Scientist: How does a nanobody grip a mostly helical patch where exposed hydrophobic side chains lie among carboxylates that are costly to strip of water? That is the problem posed by acyl carrier protein.

The target: MSTIEERVKKIIIEQLGVKEDEVKPEASFVEDLGADSLDTVELVMALEEEFDTEIPDEEAEKITTVQSAIDYIQNNQ

The starting nanobody: EVQLVESGGGLVQPGGSLRLSCAASGFTFSDYFMSWVRQAPGKGLEWIGRILRRGIAFYNPSLKSLVTISRDNSKNTLYLQMNSLRAEDTATYYCAREIFDFEYYHFAMDIWGQGTTVTVSS

The two are predicted to dock like this:
């Protein structure tokens, strides 16, 4: 069984085309993982699908790091 | 010239399978989201799903168990695999190029193919 953290990291790896060892809690999608603005839209959509949830635009704007994505999902299940 | 050309439609029996293709030209296919939409005779457009640049797909929940969208960026081709087809799946199937509008925060379909017709009948 995958934890929320493992599931979120897998999505980030797949969406951004990065290596597992690059996906550290403090890593910024744009600044550290090479995401462009469209990649961040894709990432939010993938998270919504995986966790069967909706992420309001205002909250999506706050999802800028690996840990922030994990925290959001954990706090909004 | 930006162009999308669907193919693979035809007559199929209920319970059958069919794979549709959409050949893209005139633009950098790998930079765009793509979608499939269908229109049954006398009905409105029904969104089937969308596929992102790296191949993760999202589906209309009512169709999710029946369809699979894939893409091959090296061949500039989008695919729709349909299984367990029913008479109500008779429709014209369109591929479309999507852009994301950051001002209004939604997708828009800016280029459409001419469609390929699928008829499911015994």
């Amino acid at each position: 069984m995958s934890t929320i953290e493992e599931r979120v990291k897998k999505i980030i790896i797949e969406q951004l085309g990065v290596k597992e060892d690059e996906v550290k809690p403090e890593a910024s999608f744009v600044e550290d993982l090479g995401a462009d603005s469209l990649d961040t839209v894709e990432l939010v959509m993938a998270l919504e699908e995986e966790f069967d949830t909706e992420i309001p635009d205002e909250e999506a704007e706050k999802i800028t790091t690996v840990q922030s994505a994990i925290d959001y999902i954990q706090n909004n299940q | 010239e930006v162009q999308l050309v669907e193919s693979g439609g035809g007559l199929v029996q209920p319970g059958g399978s069919l794979r549709l293709s959409c050949a893209a030209s005139g633009f950098t296919f790998s930079d765009y989201f793509m979608s499939w939409v269908r229109q049954a005779p006398g009905k409105g457009l029904e969104w089937i799903g969308r596929i992102l640049r790296r191949g993760i797909a999202f589906y209309n929940p009512s169709l999710k168990s029946l369809v699979t969208i894939s893409r091959d960026n090296s061949k500039n081709t989008l695919y729709l695999q349909m299984n367990s087809l029913r008479a109500e799946d008779t429709a014209t199937y369109y591929c479309a190029r999507e852009i994301f509008d950051f001002e209004y925060y939604h997708f828009a379909m800016d280029i459409w193919g001419q469609g390929t017709t699928v008829t499911v009948s015994s």

Colleague: The structures are computer models, and every effect on binding is predicted from them rather than measured. Each step makes replacements in the incumbent, the best binder so far, and is judged against it.

Scientist: What verdict would you give F107Y, in CDR3?

Colleague: Unfavourable; predicted binding goes down. F107 rests against target M45, and the tyrosine variant cannot be placed reliably. A hydroxyl may suit that nonpolar contact poorly.

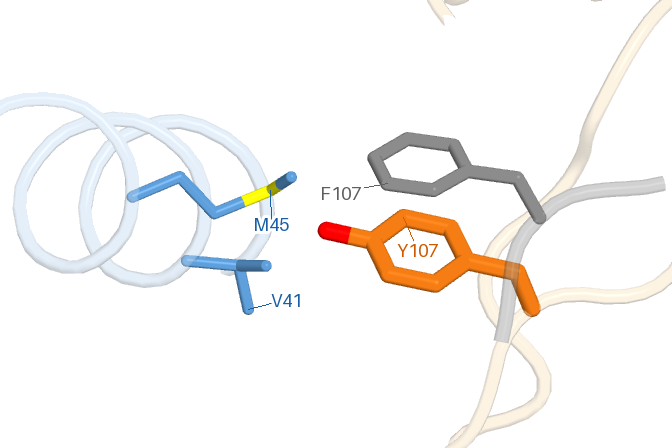
F107Y near target V41 and M45, with the old side chain gray, the new orange and target residues blue. Only one of the repeated predictions is pictured each time, with dashes for its possible hydrogen bonds; the text counts only contacts that most of the models share.

Scientist: How does F33T in CDR1, with R50Y and F58Y in CDR2, compare?

Colleague: It closely matches the incumbent in predicted affinity and is not kept. F33 meets target L38 and E42, R50 grazes target M45, and F58 covers target M45, A46 and E49. The variant's placement is uncertain, so contacts cannot explain the tie.

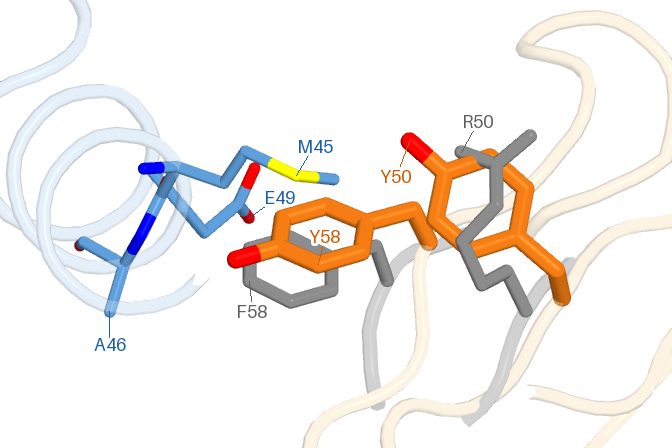
F58Y and R50Y near target M45, A46 and E49.

Scientist: With R53H in CDR2, does the binder hold on as well?

Colleague: No, less well in the prediction. R53 forms salt bridges with target D36, D39 and E42 and touches L38. The new geometry is unresolved, but a shorter, mostly neutral histidine probably cannot sustain those bridges.

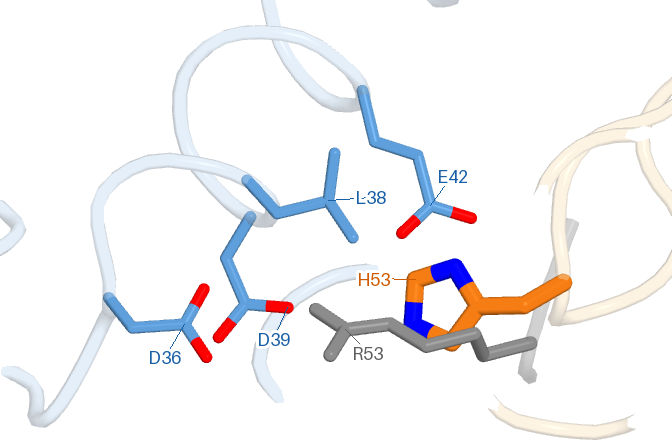
R53H near target D36, L38, D39 and E42.

Scientist: Does combining F33Y, R53F and CDR3's Y105W strengthen, weaken or preserve binding?

Colleague: Weakens it, by this estimate. Y105 lies against target D57, but the new contacts are uncertain. Losing R53's charge is a plausible cause, though the replacements cannot be separated.

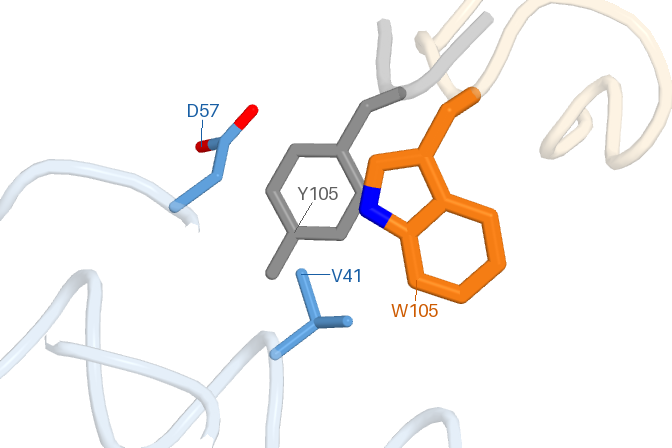
Y105W near target V41 and D57, with the variant laid onto the incumbent's pose.

Scientist: Your verdict on L52H, in CDR2?

Colleague: Unfavourable; computed binding drops. L52 sits against target E42, and histidine yields no dependable arrangement. Leucine's shape may matter more than offering the glutamate a polar partner.

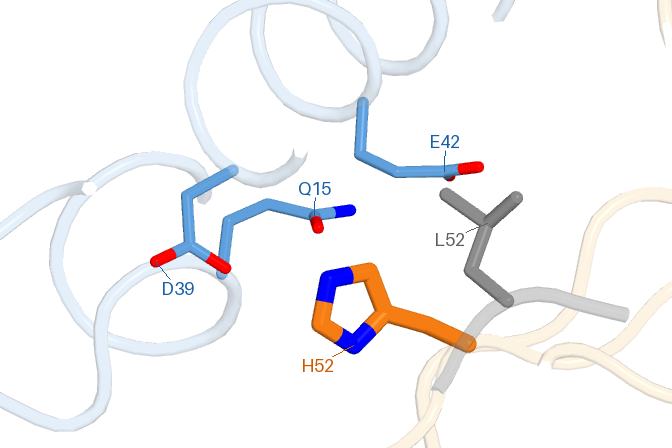
L52H near target Q15, D39 and E42.

Scientist: How does F102Q, in CDR3, compare with the incumbent?

Colleague: About level in predicted affinity, so F102 stays. Its ring contacts target S37, L38 and V41. Glutamine's position is unclear, but the tie suggests the ring is dispensable.

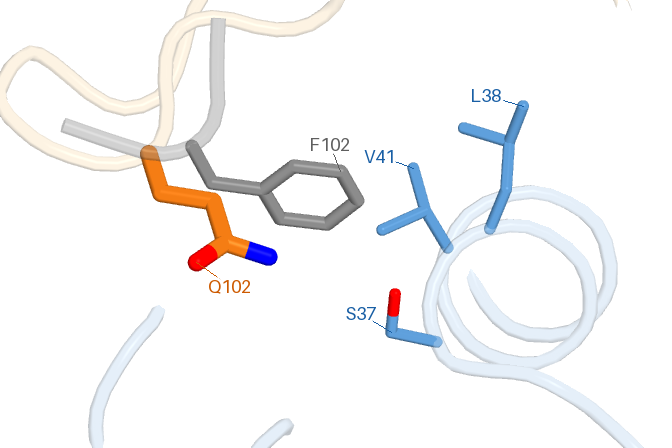
F102Q near target S37, L38 and V41.

Scientist: Does the binder still hold on with I56S, in CDR2?

Colleague: Yes, about as well, as modelled, and the incumbent stands. Isoleucine leans on target Q15, whereas serine only brushes it, so that contact apparently contributes little.

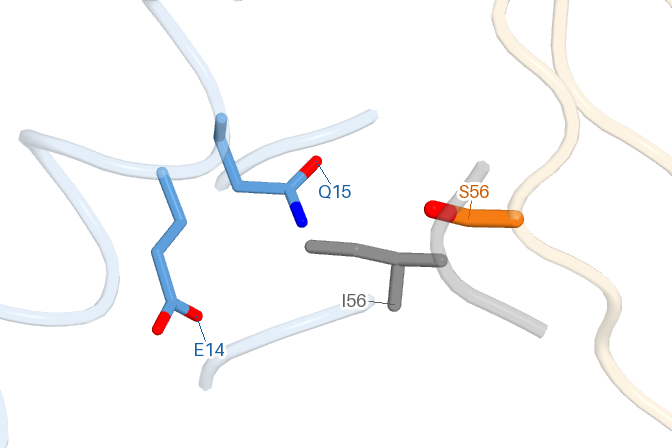
I56S near target E14 and Q15.

Scientist: What is your estimate for I56R, F58M and Y105R together?

Colleague: They greatly strengthen predicted binding, making a new incumbent. Position 56 trades target Q15 for salt bridges to E14, E49 and E50 and contact with A46. M58 retains target M45 and E49, while R105 turns simple contact with target D57 into a salt bridge. Binder R53 also gains packing and a backbone hydrogen bond with target E42. Charge pairing probably helps, but no single replacement can take the credit.

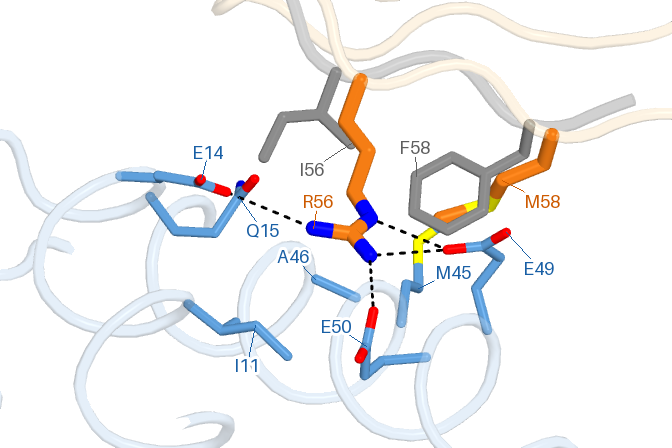
I56R and F58M near target E14, M45, A46, E49 and E50.

Scientist: What verdict would you give F33W, L52R and F107Y together?

Colleague: Very unfavourable; predicted binding falls sharply. The original residues cover target L38, E42 and M45, and the variant has no trustworthy placement. F107Y already fared worse alone, but the others' shares are unknown.

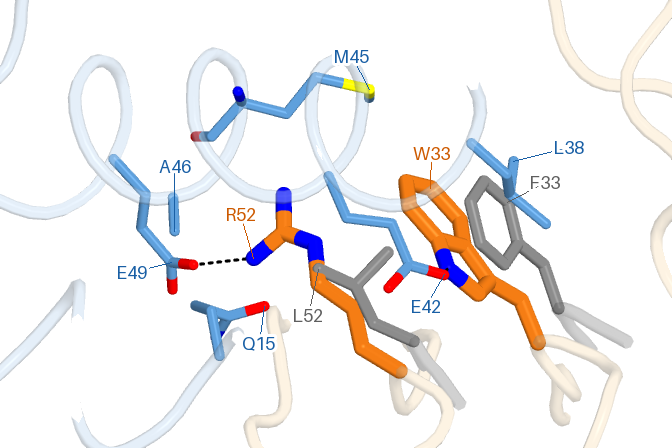
L52R and F33W near target L38, E42 and M45.

Scientist: How does F33W alone compare?

Colleague: It far outperforms the incumbent in predicted affinity and is carried forward. Tryptophan keeps target L38 and E42, reaches V41 and M45, and hydrogen-bonds to E42, all of which may help. The preceding loss therefore seems to involve its companion replacements.

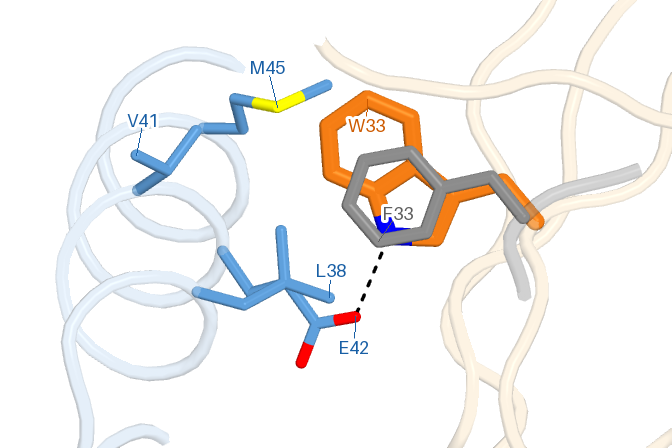
F33W near target L38, V41, E42 and M45.

Scientist: With M58Y, plus I99T and R105Y in CDR3, does it hold on as well?

Colleague: No, far less well, by prediction. Y58 still meets target M45 and E49, and position 99 has no steady contact either way. Y105 touches target D57 without the salt bridge, and binder R50, R53 and R54 each lose some packing. The cost may be shared.

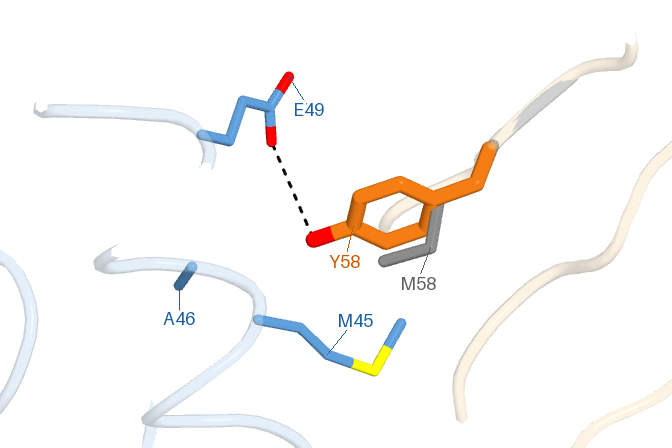
M58Y near target M45, A46 and E49, with the old binder laid onto the new pose.

Scientist: Would R53N, R105Y and F107R strengthen, weaken or preserve binding?

Colleague: Weaken it greatly, by this estimate. No reliable structure emerges, but the step removes the charges paired with target D36, D39, E42 and D57, and puts a charge where phenylalanine met target M45. Any of these could hurt.

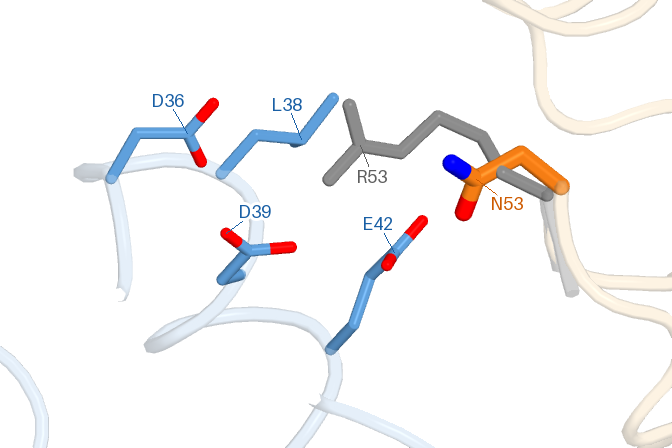
R53N near target D36, D39 and E42, with the variant laid onto the incumbent's pose.

Scientist: Your verdict on R54V, in CDR2?

Colleague: Unfavourable; modelled binding declines. Valine still touches target Q15 but loses arginine's hydrogen bond to that residue's backbone. Its side chain has no donor, which probably explains the decline.

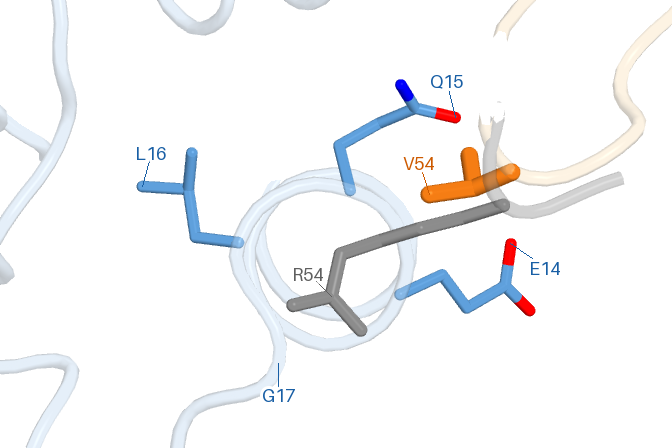
R54V near target E14, Q15, L16 and G17.

Scientist: How do R56I, M58Y and F102Y together compare?

Colleague: They fall far short of the incumbent in predicted affinity. The new contacts are undetermined, but isoleucine cannot bridge to target E14, E49 and E50. The tyrosines might also disturb packing around target M45 and V41.

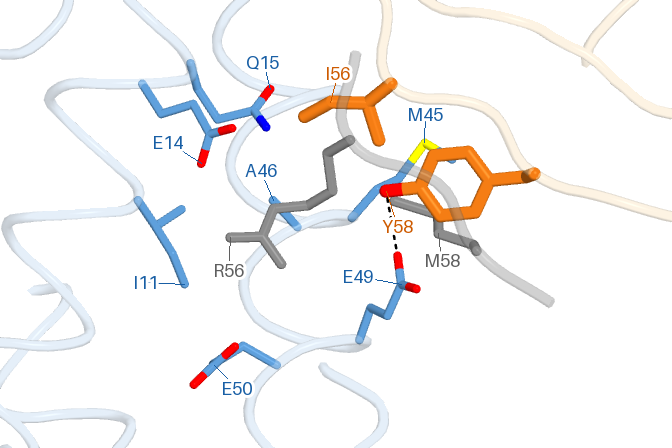
R56I and M58Y near target E14, M45, E49 and E50.

Scientist: Does the W33I variant hold on as well as before?

Colleague: Yes, even better in the prediction, and it becomes the incumbent. Isoleucine touches only target E42, giving up the hydrogen bond and L38, V41 and M45, while binder F107 gains target V41. The contacts do not readily explain this. Perhaps tryptophan fills the space itself, whereas isoleucine lets its neighbours settle better.

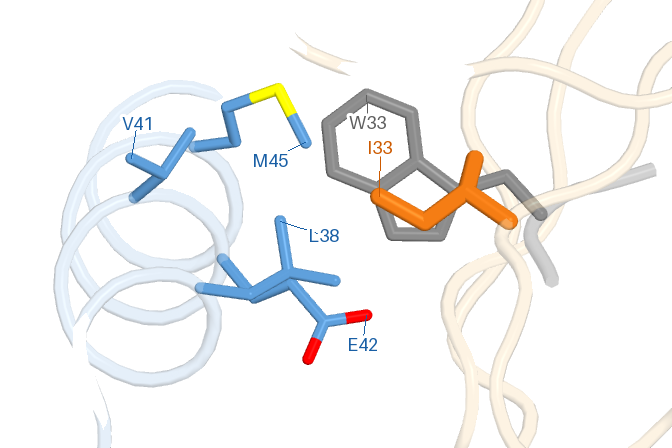
W33I near target L38, V41, E42 and M45.

Scientist: Your best estimate for R56E?

Colleague: It greatly weakens computed binding. The salt bridges to target E14, E49 and E50 vanish, and the new carboxylate sits near E14, where repulsion is likely. This lone replacement supports a preference for positive charge here.

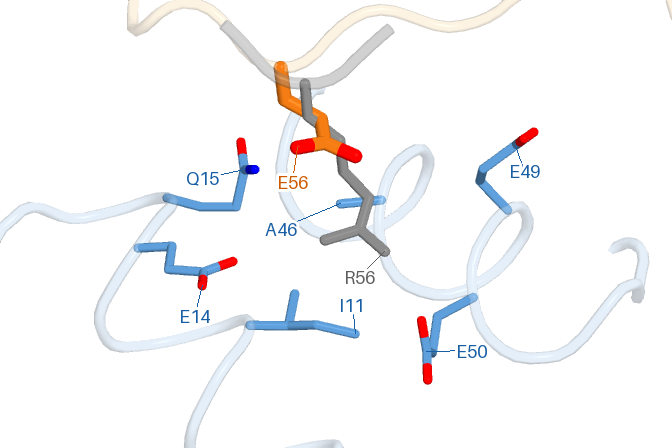
R56E near target E14, A46, E49 and E50.

Scientist: What verdict would you give R53H with CDR3's F100W and F107L?

Colleague: Very unfavourable; predicted binding drops steeply. H53 hydrogen-bonds to target E42 but has none of arginine's salt bridges. W100 touches target V41 as phenylalanine did, while L107 keeps target M45 and loses V41. R53H probably contributes, given its earlier result alone.

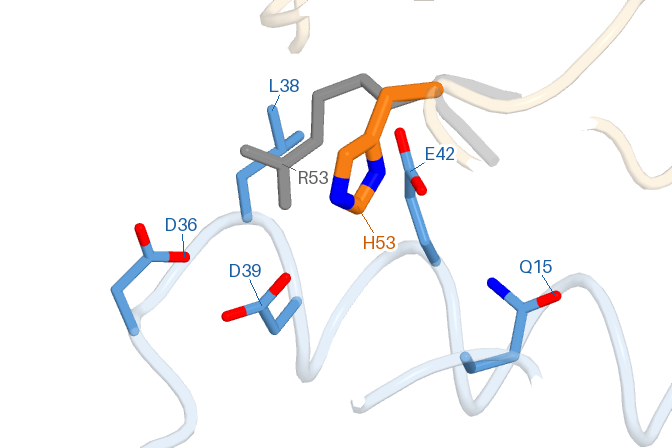
R53H near target D36, D39 and E42.

Scientist: How does L52P compare with the incumbent?

Colleague: It falls far short in predicted affinity. Proline keeps target E42 but loses M45. Binder R56 loses target E14 and A46, and R54 exchanges packing against target Q15 for a backbone hydrogen bond. Proline's constrained backbone may reshape CDR2.

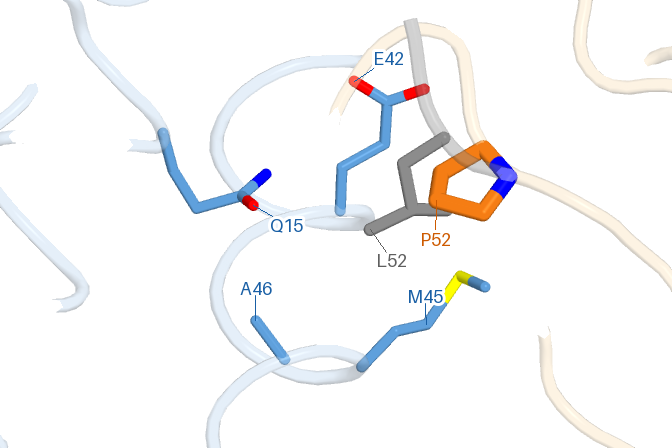
L52P near target Q15, E42, M45 and A46.

Scientist: Which design is best overall?

Colleague: The one carrying F33I, I56R, F58M and Y105R. It is predicted to bind far better than the start, with a confidently modelled interface.

Its sequence: EVQLVESGGGLVQPGGSLRLSCAASGFTFSDYIMSWVRQAPGKGLEWIGRILRRGRAMYNPSLKSLVTISRDNSKNTLYLQMNSLRAEDTATYYCAREIFDFEYRHFAMDIWGQGTTVTVSS

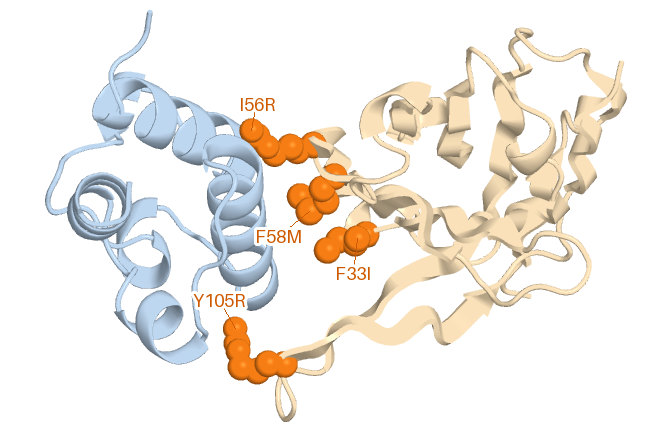
The final complex, with the target pale blue, the binder pale orange and side chains that differ from the start as orange spheres.

Scientist: So what does this target want from a binder?

Colleague: The predictions favour long, positive side chains facing its acidic clusters: binder R53 for target D36, D39 and E42, and binder R56 for target E14, E49 and E50. R54 supplies a hydrogen bond to the target's Q15 backbone. The case for R105 is less certain, since it never changes alone and finally touches target D57 without a salt bridge.

Around target V41, E42 and M45, they favour nonpolar binder residues, notably L52 and F107, with M58 and F100 alongside. At binder position 33, tryptophan beats phenylalanine and isoleucine beats tryptophan, so more contact is not always better. Position 102 appears to tolerate glutamine. The predictions argue against removing the arginine at 53 or 54, placing an acid at 56, adding a hydroxyl at 107, or putting histidine or proline at 52.